# Swapping side chains on a minibinder against acylphosphatase

Target, acylphosphatase from Halobacteria: MSDSSRTRAHVYVSGHVQGVYYRATTRDTARDLGVDGWVKNLSDGRVEAVFEGPRDDVESMVQWCHDGSPMASVDDVDVTYEDPKGETGFRVER

Starting minibinder, 93 residues: SNYPNAWKFLEEQLKKVKKRILELIKKETEEFRKAYEDFKKKYGNDPKKAKEFQKTKAYQRISKIFYILEDLMTGLITEEEALKKLKELLANQ

The two are predicted to dock like this:
Amino acid sequence: MSDSSRTRAHVYVSGHVQGVYYRATTRDTARDLGVDGWVKNLSDGRVEAVFEGPRDDVESMVQWCHDGSPMASVDDVDVTYEDPKGETGFRVER
Amino acid sequence: SNYPNAWKFLEEQLKKVKKRILELIKKETEEFRKAYEDFKKKYGNDPKKAKEFQKTKAYQRISKIFYILEDLMTGLITEEEALKKLKELLANQ
């Protein structure tokens, strides 16, 4: 029953979002909400993240991405929804 | 962005860092603090001026340090790896 309510959001965040603790703050926020997935820096300067969990919690993470960490300046959040892939826990990726 | 809270956020993150790393980067954090306070006094929350501040040497130095500290605190590198990267960064400035 609960499995049918899981949502997966795949996001790309653009702006001044690297070197400003965006990944660490994303991890902390996701863990506080009980959202699974990962976040990483891309070589083109963006941040890529995946959020998986209950729909309302995943949407909260997507909305949070528009703010990010206190030092961040977010220009765009590009979101695509995907089928869940069974993420467990939230981690920062290489 | 939350520029008014950025220094308080930085202080909170630095509390999580071991003493010998803090001492290694003390000059850079003190220079950034002064530059940030001067910037906020003069320009407040002006987003165009914030983009200019991000290009200053003090901001660029602390941002490079934060890349390394973030990797350490999220478990991507060890303390020894972080110290090596920080020493290399500081030697090249």

The site spans the target's Q18–Y21 loop, the helix that follows it, the G68–A72 loop, nearby strands and the C-terminus. Binding has not been measured, and every structure and outcome here comes from a prediction. Each variant is compared with the parent sequence, meaning the best design so far.

## F66M

Problem: What happens when methionine replaces phenylalanine in binder helix 4?

Solution: F66M is a predicted gain and joins the parent sequence. Both side chains pack against target Y21 and M71, but methionine touches V20 in place of G19. Its flexibility may suit this loop, though several hydrogen bonds elsewhere also change.

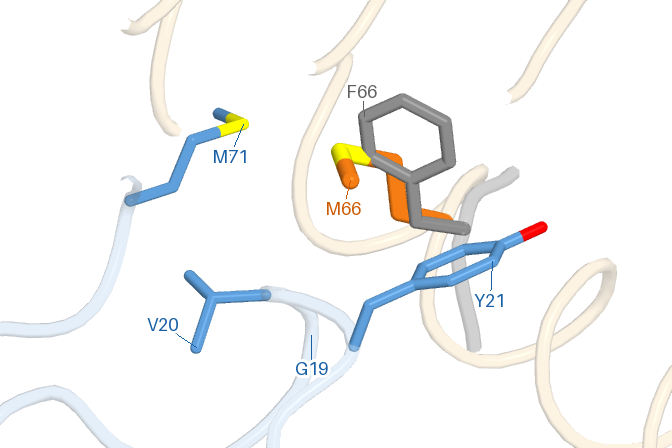
F66M beside target G19, V20, Y21 and M71, with the old side chain gray, the new one orange and target residues blue. Each close-up shows one of several predicted models, with close polar atoms joined by dashes; the text goes by what most predictions agree on, which may be fewer bonds.

## E70Y

Problem: How does tyrosine fare in place of this helix 4 glutamate?

Solution: E70Y is a large predicted loss. The glutamate forms a salt bridge with target R23 and hydrogen bonds to the backbone of Y22, R23 and A24, probably capping the start of that helix. Tyrosine lacks the charge, and the variant cannot be placed reliably.

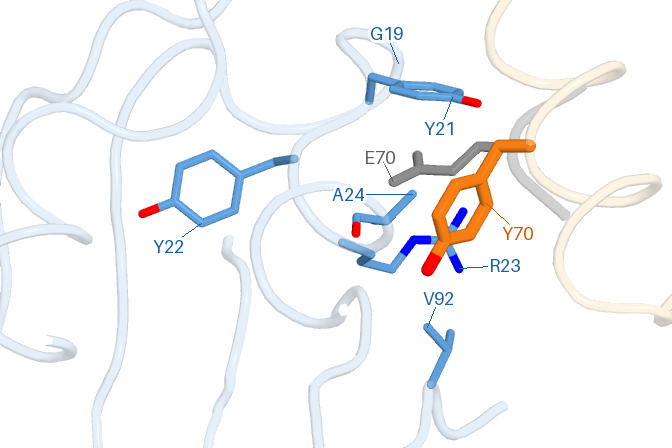
E70Y near target Y21, Y22, R23 and A24.

## Q54A and E70K

Problem: What follows from alanine in binder helix 3 and lysine in helix 4?

Solution: The variant is a far poorer predicted binder, with no dependable docking. Alanine cannot replace Q54's side-chain hydrogen bond to the target M71 backbone, and lysine brings positive charge toward target R23. Charge reversal is the likelier cause, but the swaps are not separated.

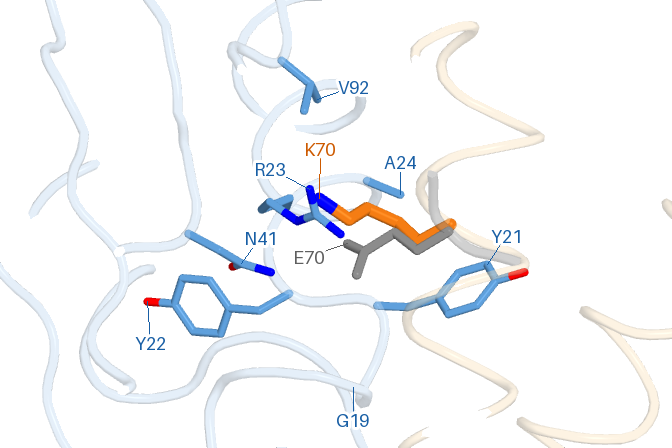
E70K laid onto the parent's pose, near target Y22, R23 and A24.

## N2V and L76W

Problem: What do valine and tryptophan do at these two binder loop positions?

Solution: Together they are predicted to be harmful. Binder position 2 trades packing on target P70 for backbone hydrogen bonds to P70 and A72. W76 keeps leucine's contacts with target V92 and E93, adding R94 and a hydrogen bond to the V92 backbone. These added contacts leave the loss unexplained.

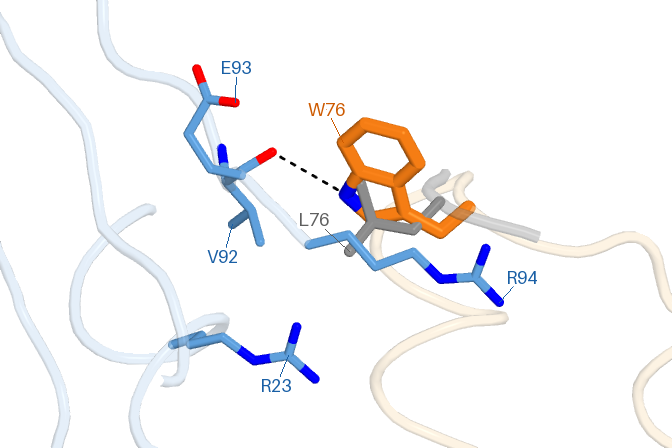
L76W with target V92, E93 and R94.

## F9L and K51E

Problem: How do leucine in binder helix 1 and a charge reversal in helix 3 combine?

Solution: They produce a large predicted loss. F9 touches target Y21, P70 and M71, whereas leucine reaches only P70. K51 grazes target D75, while glutamate has no lasting contact. Lost aromatic packing and repulsion between acids could both contribute.

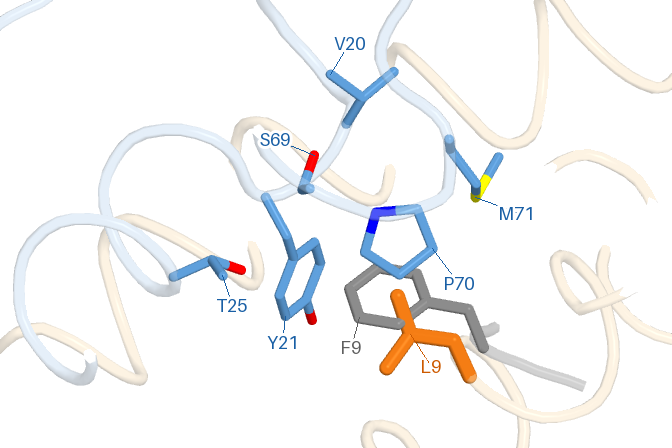
F9L facing target Y21, P70 and M71.

## I77V

Problem: Does shortening this binder loop side chain matter?

Solution: I77V is predicted to be harmless, and the parent sequence stays. Neither residue holds a steady contact with the target.

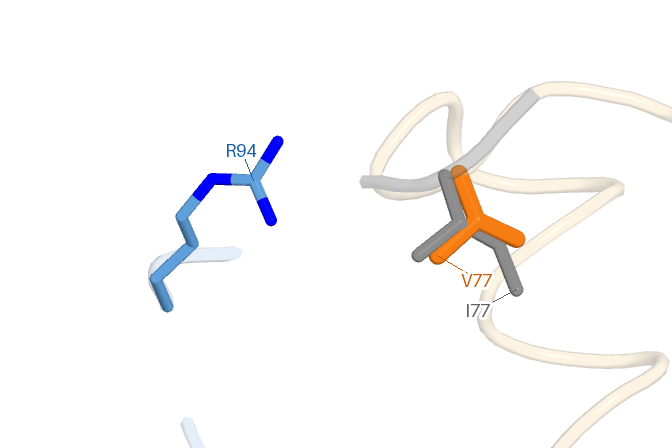
I77V near target R94.

## Q54M and E70D

Problem: What if binder helix 3 takes a methionine and helix 4 a shorter acid?

Solution: The result is a poorer predicted binder. D70 keeps the salt bridge to target R23, but bonds to the backbone of Y21 instead of Y22–A24. M54 still touches target H16 but loses the hydrogen bond to M71. Aspartate may be too short to cap the target helix.

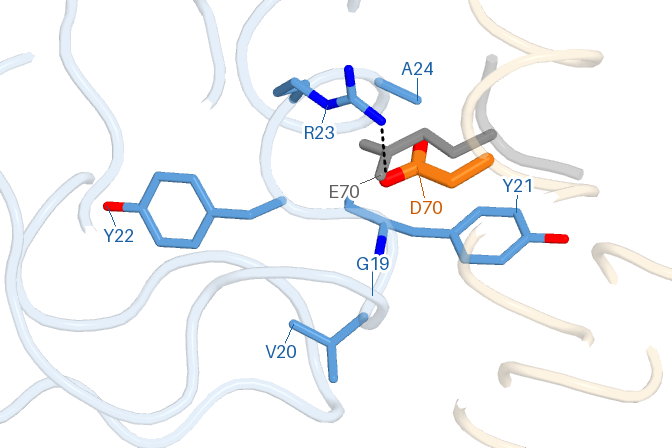
E70D beside target Y21, Y22, R23 and A24.

## S63T

Problem: What does an extra methyl group do here in binder helix 4?

Solution: S63T leaves the prediction about level and is not kept. Serine's hydrogen bond to the target G19 backbone gives way to packing on G19, suggesting that the bond is dispensable.

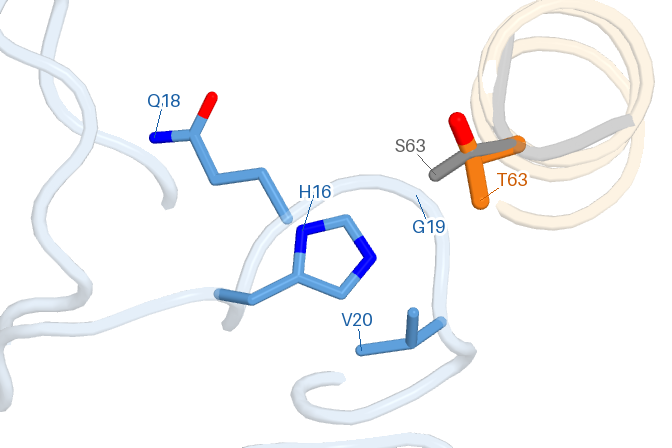
S63T near target H16, Q18 and G19.

## E70L

Problem: How does leucine compare with glutamate in binder helix 4?

Solution: E70L is predicted to be very harmful, and no reliable complex emerges. Leucine is similar in size but can neither pair with target R23 nor accept backbone hydrogen bonds, so packing alone seems insufficient.

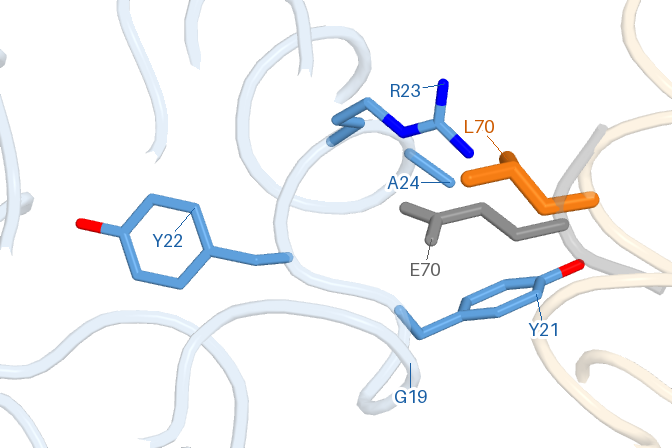
E70L with target Y21, Y22, R23 and A24.

## L69Y

Problem: What comes of an aromatic ring at this helix 4 position?

Solution: L69Y makes a far poorer predicted binder. Both residues lie against target Y21, but binder F32 and Q54 lose contacts with target M71, and binder Y59 leaves target H16. The larger ring may shift how the binder sits.

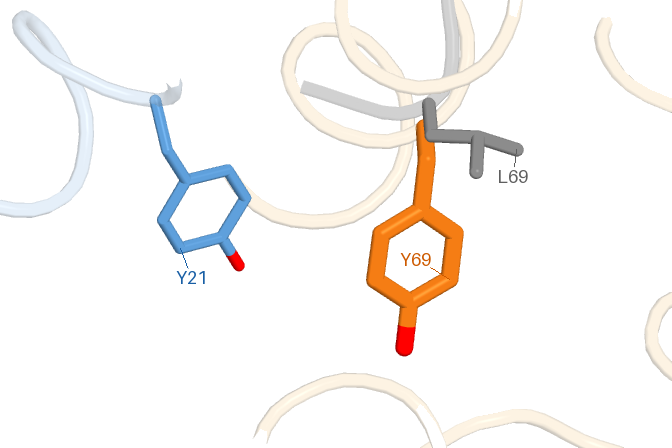
L69Y beside target Y21.

## M73E

Problem: What happens when this helix 4 methionine becomes an acid?

Solution: M73E is predicted to be helpful and is carried forward. Methionine only brushes target Y21 and R27, while glutamate forms a salt bridge with R27. That pairing apparently outweighs the like charge of nearby target D28.

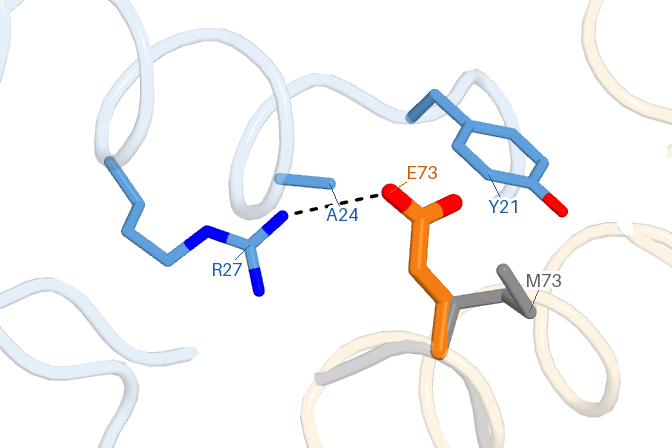
M73E near target Y21, A24 and R27.

## A50F and Y59F

Problem: How does the binder respond to phenylalanines in helices 3 and 4?

Solution: It becomes a better predicted binder, and both swaps enter the parent sequence. F50 reaches target M71, where alanine had no regular contact. F59 gives up tyrosine's hydrogen bond to the target M71 backbone, keeps packing on H16 and M71, and adds V20. Better hydrophobic burial is plausible, though neither swap can be credited alone.

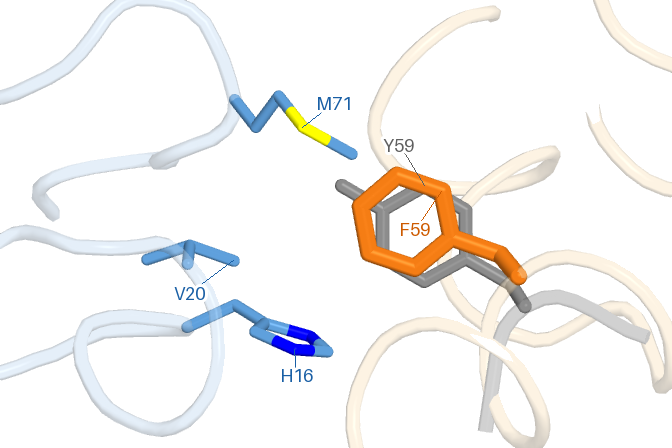
Y59F among target H16, V20 and M71.

## M66Y

Problem: What does tyrosine do at position 66 of binder helix 4?

Solution: M66Y is a predicted loss. Methionine touches target G19, V20, Y21 and M71, and tyrosine retains only Y21. Since phenylalanine also trails methionine, this spot seems to prefer a flexible chain to a ring.

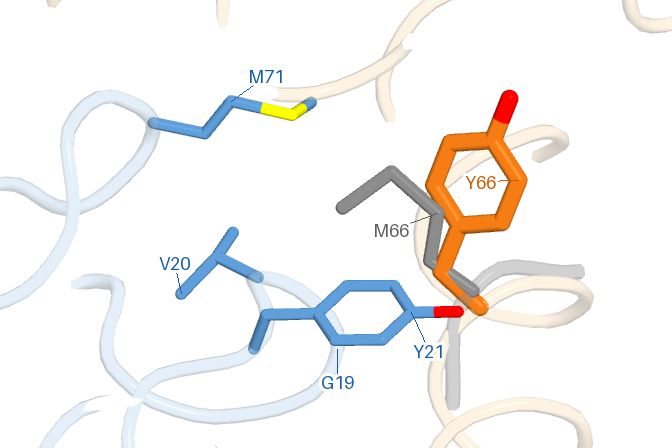
M66Y with target G19, V20, Y21 and M71.

## S1V

Problem: Does valine at the binder's N-terminus make a difference?

Solution: S1V is neutral in the prediction and is set aside. Serine rests on target P70 and valine finds no stable partner, so that contact probably contributes little.

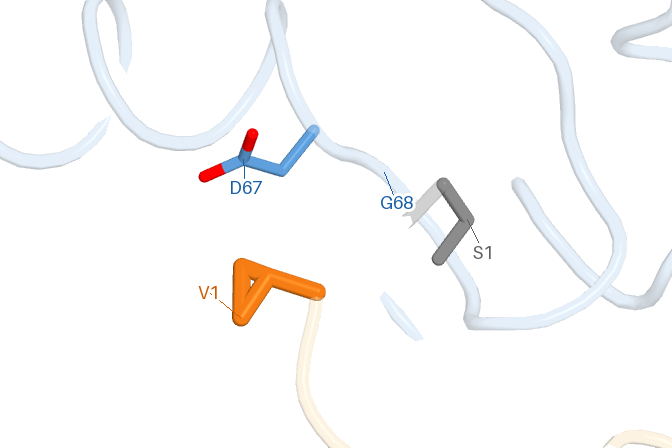
S1V near target D67 and G68, with the old binder laid onto the new pose.

## Q13L

Problem: What if this helix 1 glutamine becomes hydrophobic?

Solution: Q13L brings no clear predicted change, so glutamine stays. Both side chains pack against target Y21, which suggests that the amide is unnecessary.

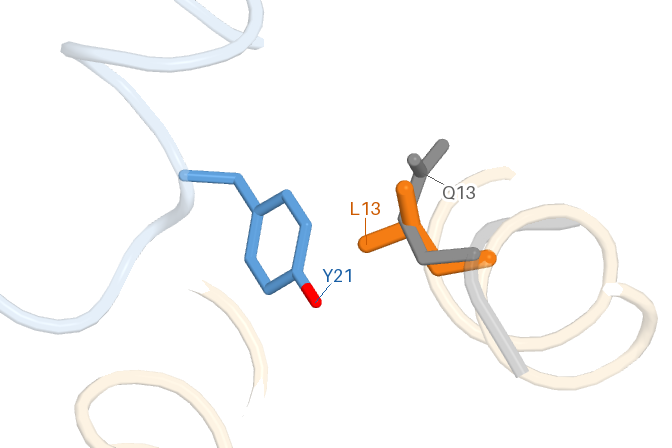
Q13L beside target Y21.

## S1L and E70W

Problem: How do an N-terminal leucine and a helix 4 tryptophan affect the binder?

Solution: The pair is a large predicted loss. L1 leaves target P70 and skims D28 and T29. W70 lies on target R23, A24, R27 and V92 without glutamate's polar bonds, and binder D71 loses its salt bridge too. The other position 70 variants make tryptophan the likelier cause.

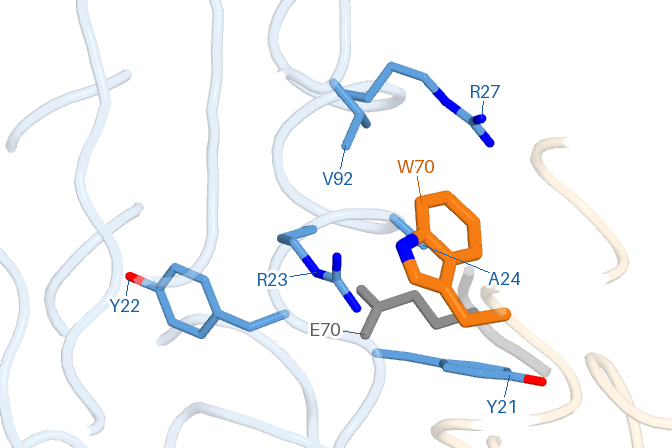
E70W near target R23, A24, R27 and V92.

## E23A

Problem: What follows from removing a charge in binder helix 2?

Solution: E23A is predicted to be harmless but is not adopted. Neither side chain engages the target consistently.

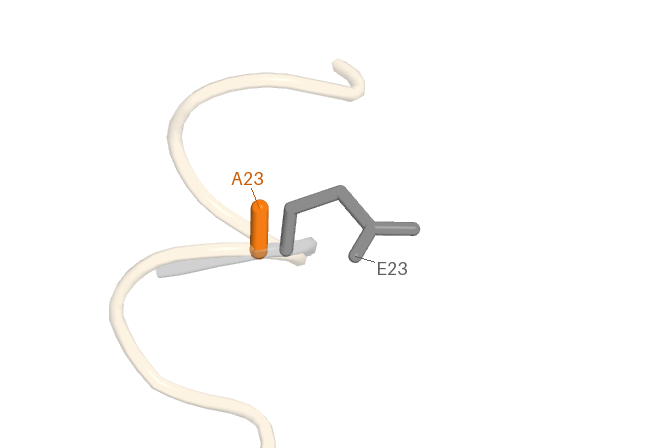
Binder swap E23A, with no target residue close enough to draw.

## F9V and D71Q

Problem: What do valine in binder helix 1 and glutamine in helix 4 do together?

Solution: They give a far poorer predicted binder. V9 keeps target P70 but loses Y21 and M71, and Q71 only grazes target R23, where aspartate forms a salt bridge. Either change, or both, could be responsible.

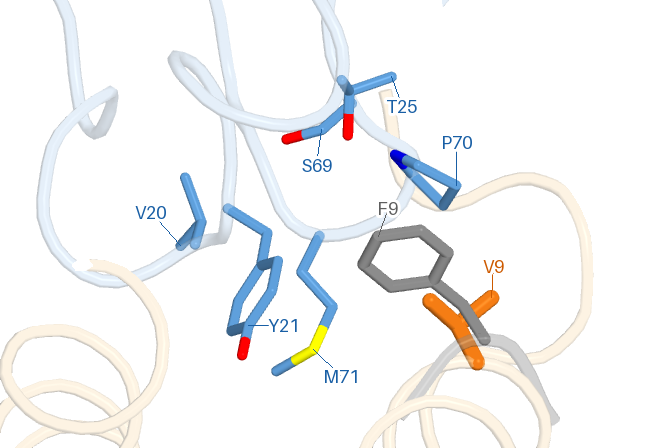
F9V facing target Y21, P70 and M71.

## Q54M

Problem: How does this helix 3 swap fare alone?

Solution: Q54M leaves predicted binding about the same and is not retained. Methionine loses hydrogen bonds to target M71 and S73 but packs on H16, A72 and S73. This points to E70D as the source of the earlier paired loss, although the parent sequence has since changed.

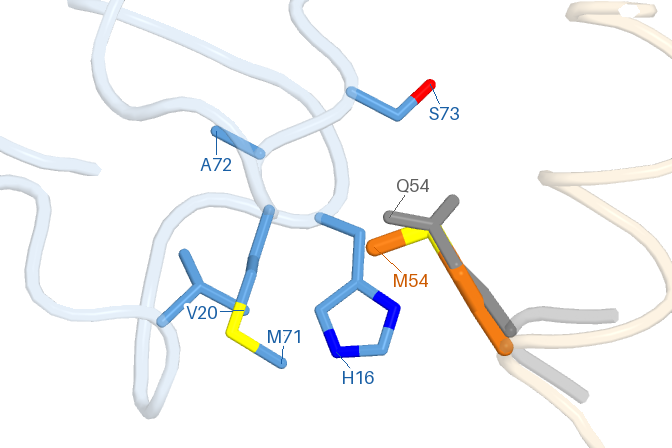
Q54M with target H16, M71, A72 and S73.

## What the target wants from a binder

The best design carries A50F, Y59F, F66M and M73E, and is a far better predicted binder than the start: SNYPNAWKFLEEQLKKVKKRILELIKKETEEFRKAYEDFKKKYGNDPKKFKEFQKTKAFQRISKIMYILEDLETGLITEEEALKKLKELLANQ

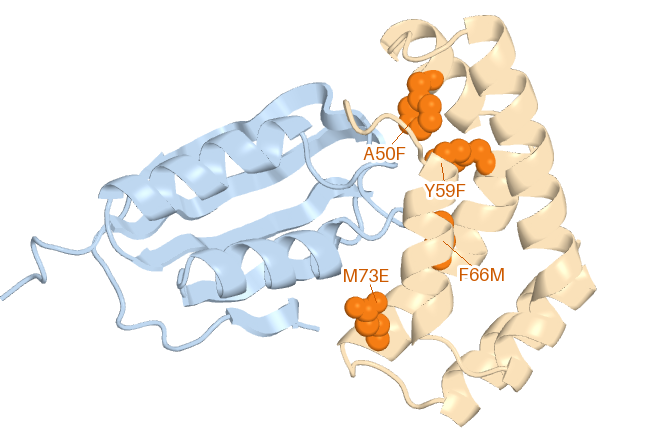
The final complex, with the target pale blue, the binder pale orange and side chains that differ from the start as orange spheres.

The predictions favor acids along binder helix 4. Foremost is E70, whose charge and length appear to suit both target R23 and the adjoining helix backbone. Binder D71 also pairs with target R23, and binder E73 with target R27.

They also favor hydrophobic cover over target V20, Y21, P70 and M71, supplied by a flexible methionine at binder position 66, the ring of F9, and F50 and F59 taken together. Binder positions 1, 13, 23, 54, 63 and 77 tolerate the single swaps tried.

The predictions argue against replacing binder E70, placing a ring at 66 or putting tyrosine at 69. Shrinking binder F9 and neutralizing D71 also look risky, though that evidence comes only from paired swaps.